# Side-chain swaps in a nanobody against an Acinetobacter Cro/Cl family regulator

The target was a Cro/Cl family transcriptional regulator from Acinetobacter, or possibly one domain of it.

Target sequence: MSSKFVTYFRGLDPDEKRALAEKCKTSVRYLTKQATLINTGKEASLFKPSICTAIEVFSSGEITRKELRPDDWSDIWLELVKS

Starting nanobody, numbered sequentially along the chain: DVQLVESGGGLVQPGGSLRLSCAASGFTSSISAVGWFRQAPGKEREFIGAILLLGNYPYYAVSEKGRFTISRDNSKNTLYLQMNSLRPEDTAVYYCAAMNYGGGGYSSKERYAYWGQGTLVTVSS

Modelled complex:
């Protein structure tokens, strides 16, 4: 799980965090807890595919779906395999 | 070189509409967003909204109440700000600006590296 997401998310202001959470159909609290778990090397859940896509779109590609799910992105997004 | 040129400003009566254009050229792959700002006399530059370029996702200022719409014409490399129901307090110089990747801060003028010269919108009877 990428530390780039942690840096990116923590750089968002509160309104941007809410907009990202709305795009992801989740809460700012959930995203914040995930960022903390990733940053401390603790057990972090993978973001489900729809959240990965939302993060990639909202970040204009700064954070990619591949880096959010490095072990199985090719099983989820076949269009990225042929790229 | 990244260049941004605004156009479409002018005099409009209250309640009227106006569409501003931002002609963009020289964008590199590092450009993540294009935003619209305005500056009324004696005020600081104020964020209106931005298009996040990967998905053409519009992100508007929290204070925006739906009178303004940001859109993009990819075939002409042009960005638009459609302004409806204009009021005298909308009188300002309107700027487009571009941001490199580097996290969020879409509403923060300090995050935008490239700026147009601005176009004046005057809302008056």

All structures and binding effects described here were computed, and none was measured.

Step 1. Once Y106F was introduced, the nanobody became a tighter predicted binder. In CDR3, Y106 had hydrogen-bonded to target Y8 and the backbone of target F58. Phenylalanine lost both bonds but still lay against target E16 and F58 and kept its backbone bond to E16, while binder L54 gained contact with target V57. The ring therefore appeared to matter more than the hydroxyl. This variant became the parent, the design on which further swaps were made.

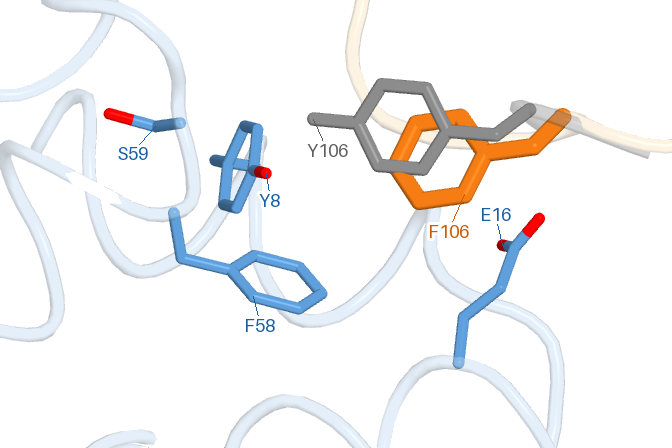
Y106F beside target Y8, E16, F58 and S59, with the old side chain gray, the new one orange and target residues blue. In every panel, a dashed line is a polar contact in that particular model; the text goes by what most predictions agree on, which may be fewer bonds.

Step 2. When S32N and G102Y were modeled, the complex was strongly destabilized. In the parent, S32 in CDR1 and G102 in CDR3 bonded through their backbones to target S60 and E62, respectively. The variant could not be placed reliably. Larger side chains may have obstructed these close approaches, but neither swap could be blamed alone.

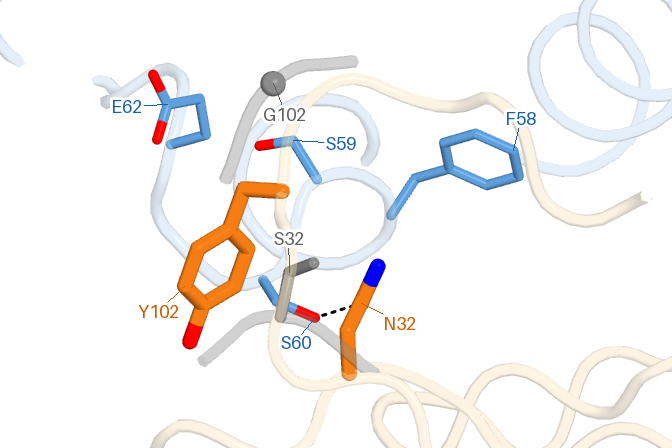
S32N and G102Y with target F58, S59, S60 and E62.

Step 3. S32D and L54N were considered next. Relative to the parent, predicted affinity was greatly lowered. Binder S32 had bonded to target S60, and L54 in CDR2 had rested against target E56, V57 and S60. No dependable arrangement emerged for the variant. An added negative charge near target glutamates, or the loss of leucine's nonpolar surface, could have been responsible.

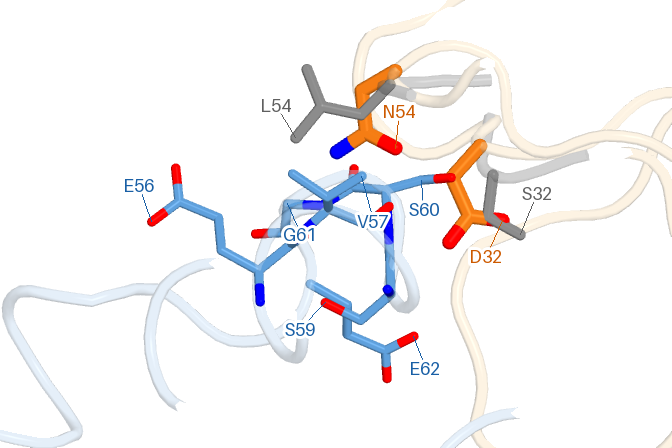
S32D and L54N overlaid on the parent's pose, with target E56, V57 and S59 to E62.

Step 4. With L54F and Y57M in place, the nanobody became a far weaker predicted binder. Both swaps lay in CDR2, where L54 had covered target E56, V57 and S60, and Y57 had leaned on the helical target residues K23 and F58. The new geometry was uncertain. Phenylalanine may have been too bulky, or flexible methionine a poor substitute for a flat ring.

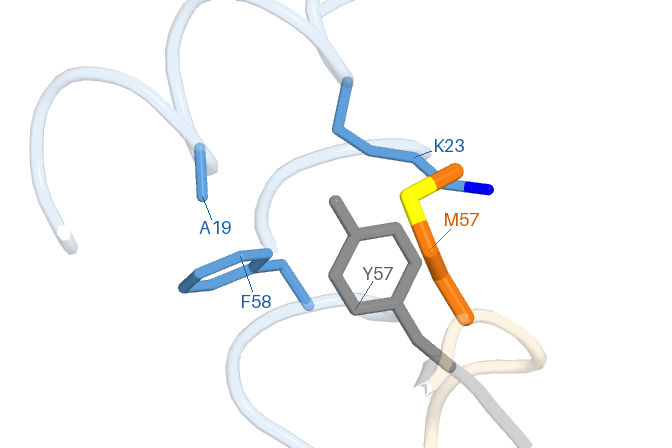
Y57M overlaid on the parent's pose, with target A19, K23 and F58.

Step 5. When L53V was modeled alone, the complex was severely destabilized. This CDR2 leucine had contacted target S60 through a backbone hydrogen bond, which valine could in principle also form, yet the variant had no well-defined binding position. The contacts did not explain the loss, although valine's branching close to the backbone may have altered the loop.

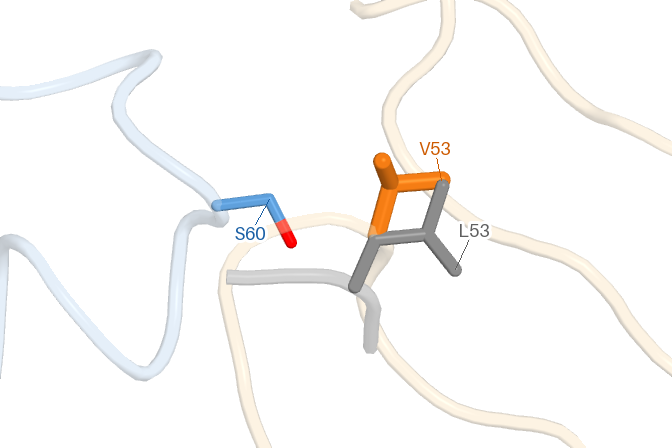
L53V overlaid on the parent's pose, with target S60.

Step 6. The next pair was I31T and L52T, which raised predicted affinity above the parent's. Position 31 in CDR1 made no lasting target contact with either side chain, while position 52 in CDR2 shifted from target F58 to S60. The backbone of binder G103 gained bonds to target Y8 and S59, whereas binder L53 and Y101 lost their bonds to target S60, and binder L54 left target V57. The smaller threonine at 52 may have let the loops resettle, but the swaps were not tested separately. Both passed into the new parent.

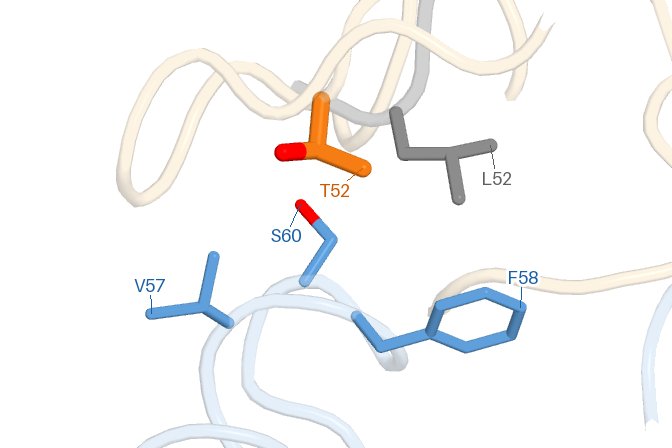
L52T with target V57, F58 and S60.

Step 7. Once Y101N and G105R were introduced into CDR3, predicted binding was neither tighter nor weaker. Asparagine only grazed target E62, as tyrosine had, and R105 preserved the backbone bond to target E16 without adding a salt bridge. The parent was retained.

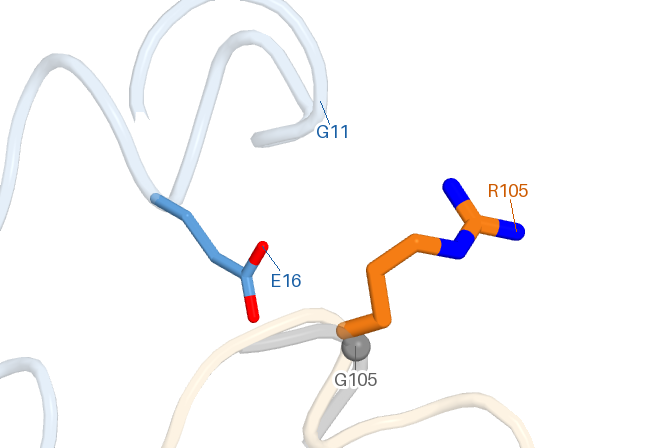
G105R with target G11 and E16.

Step 8. When G105R was modeled with K109R, the complex was essentially unaffected. Binder R105 again used its backbone to bond to target E16, and position 109, also in CDR3, had no persistent target contact before or after. Neither side chain seemed to contribute, and neither swap was kept.

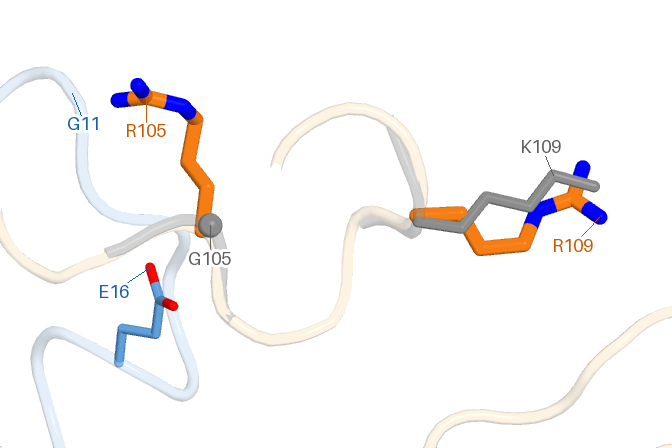
G105R and K109R with target G11 and E16.

Step 9. G103N and S107R were considered together in CDR3, and predicted affinity fell far below the parent's. The G103 backbone had bonded to target Y8 and S59, while S107 had just brushed target D13. The variant gave no trustworthy contacts. Position 103 may have needed glycine's flexibility, or arginine may have lacked room at 107.

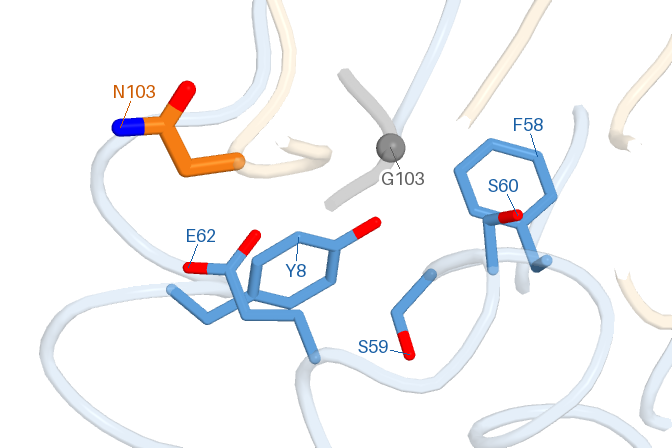
G103N overlaid on the parent's pose, with target Y8, F58, S59, S60 and E62.

Step 10. Once Y59T was introduced, the nanobody became a much weaker predicted binder. This CDR2 tyrosine had lain across E16 and A19 on a target helix. The variant's placement was unresolved, but threonine was probably too short to cover the same surface.

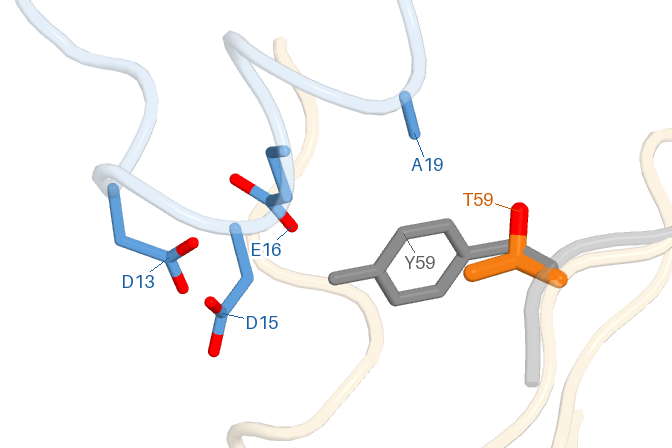
Y59T overlaid on the parent's pose, with target D13, D15, E16 and A19.

Step 11. When S32A was modeled, the complex was greatly destabilized and no convincing binding mode remained. Binder S32 had reached target S60 through its backbone, so that contact did not account for the result. Because alanine is also small, the serine hydroxyl may have mattered, perhaps in shaping CDR1.

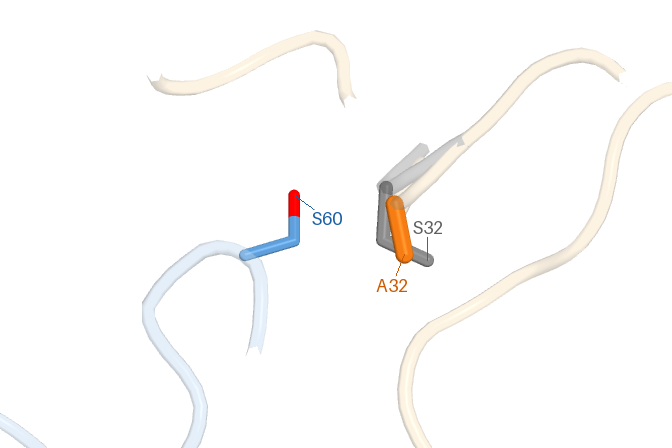
S32A overlaid on the parent's pose, with target S60.

Step 12. A33V and Y101R were considered next. Relative to the parent, predicted affinity was raised. In CDR1, V33 lightly touched target S60, where alanine had made no steady contact. In CDR3, Y101 had only skimmed target E62, but R101 bonded to the backbone of target S60 and G61 and lay against G61 and E62. Binder L53 and L54 gained bonds to target S60, and binder Y59 to target E16, while binder G103 and G105 lost backbone bonds. Arginine's reach and hydrogen-bond donors plausibly suited this target loop, although valine may have shared the credit. The variant became the parent.

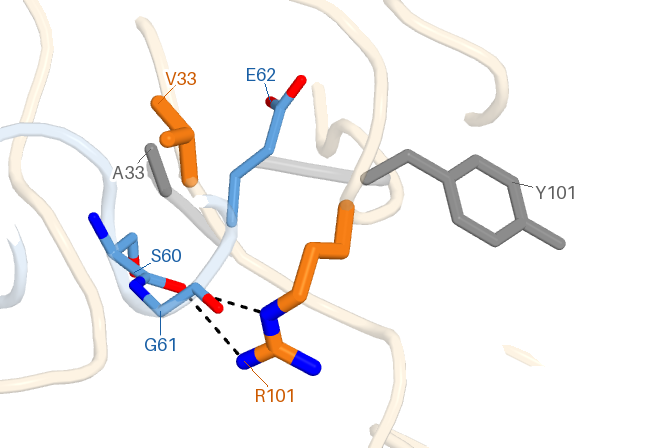
A33V and Y101R with target S60, G61 and E62.

Step 13. With G104L and S107H introduced into CDR3, the nanobody became a weaker predicted binder. Position 104 traded a backbone bond to target E62 for contact with target Y8, and binder R101 also lost its packing against E62. Histidine kept serine's bonds to target D13 and E16 and added packing on D13. The loosened hold on E62 was a likely cause, though neither swap was isolated.

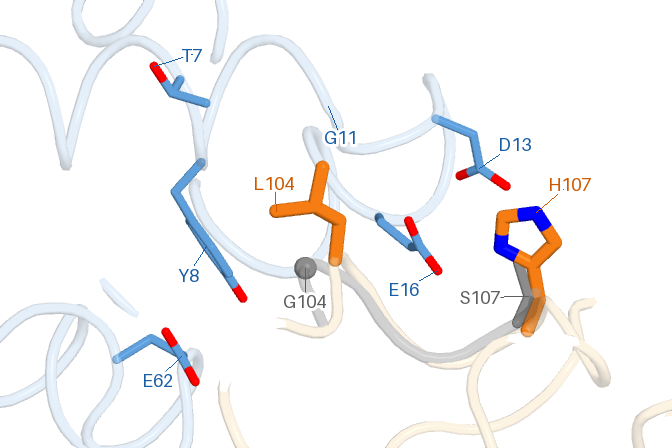
G104L and S107H with target Y8, D13, E16, E62 and neighbors.

Step 14. When T52H and G103W were modeled, the complex was sharply destabilized. Binder T52 had sat against target S60, and binder G103 had made glancing contact with target E62. The variant could not be positioned with confidence, possibly because one or both rings crowded this target loop.

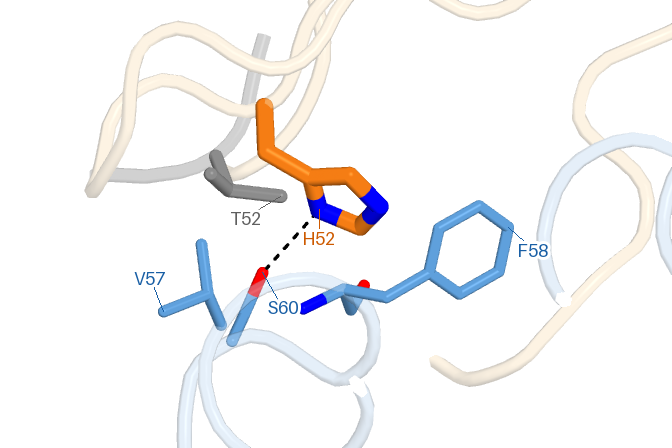
T52H with target V57, F58 and S60.

Step 15. The next pair, S32M and F106V, greatly lowered predicted affinity. Binder S32 had bonded to target S60, while binder F106 had bonded to target E16 and pressed against target F58. The new contacts were indeterminate. Losing the ring may have hurt, but replacing S32 had already been enough to cause a large loss in step 11.

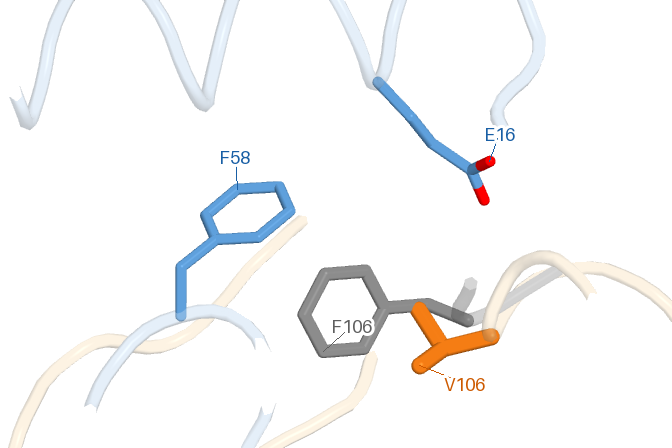
F106V overlaid on the parent's pose, with target E16 and F58.

Step 16. Once Y59H and G103H were introduced, predicted binding became far weaker. Binder Y59 had covered target E16 and A19 and bonded to the E16 backbone, and binder G103 had grazed target E62. No reliable structure resulted. Histidine may have lacked tyrosine's reach at 59, or been too large at 103.

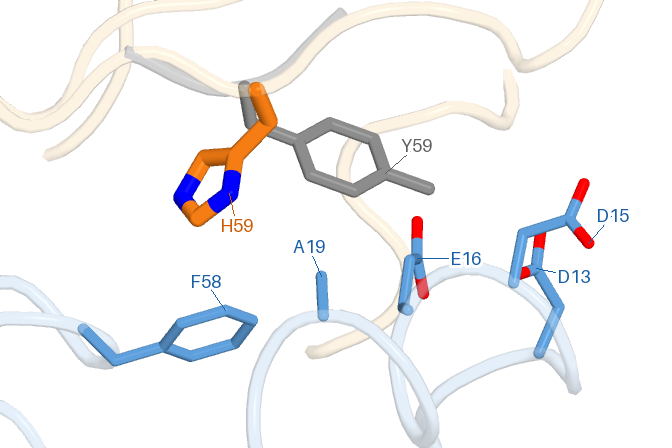
Y59H with target D13, D15, E16, A19 and F58.

Step 17. When L54V was modeled, the stability of the complex was about unchanged. Valine kept the backbone bond and packing at target S60 but no longer reached target E56, while binder T52 gained a bond to the backbone of target V57. These changes may have offset each other, and the parent was retained.

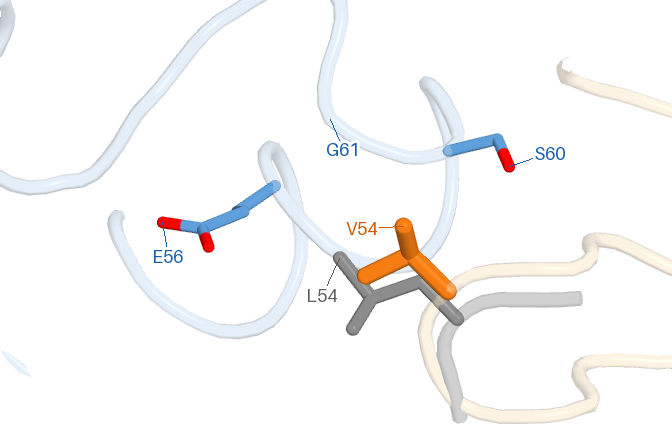
L54V with target E56, S60 and G61.

The best design came from step 12 and carried I31T, A33V, L52T, Y101R and Y106F. It was predicted to bind far better than the starting nanobody, with moderate confidence in the modeled interface.

Final sequence: DVQLVESGGGLVQPGGSLRLSCAASGFTSSTSVVGWFRQAPGKEREFIGAITLLGNYPYYAVSEKGRFTISRDNSKNTLYLQMNSLRPEDTAVYYCAAMNRGGGGFSSKERYAYWGQGTLVTVSS

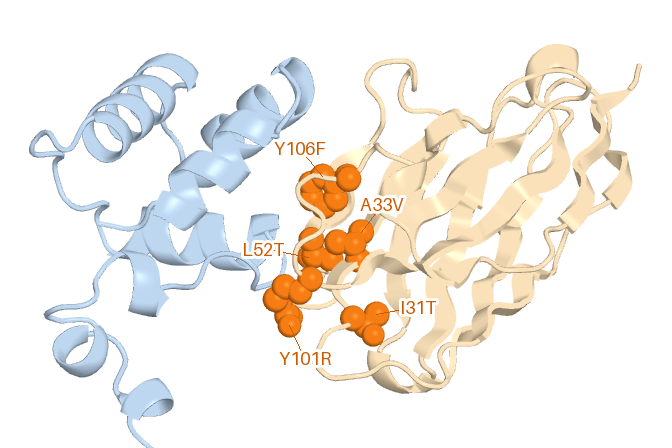
The final complex, with the target pale blue, the binder pale orange and the side chains that differ from the start as orange spheres.

Overall, the predictions favored a binder that held both the target's S60 to E62 loop and the helical surface around E16, A19, K23 and F58. The loop took backbone hydrogen bonds from binder S32, L53, L54, G102 and G104. It was best served by a long hydrogen-bond donor, arginine, at 101 and a compact threonine at 52, each introduced alongside another swap, while leucine or valine sufficed at 54. The helices were covered by aromatic binder residues, Y57, Y59 and F106, with phenylalanine preferred to tyrosine at 106. Binder V62 met target D15, and the polar binder S107 bonded to target D13 and E16.

The predictions most clearly disfavored replacing binder S32 and shortening L53 or Y59. On the weaker evidence of paired swaps, they also favored keeping glycine at 102 to 104. Extra positive charge was not enough in itself, since arginine at binder position 105 formed no salt bridge with target E16 and brought no predicted gain in either pairing.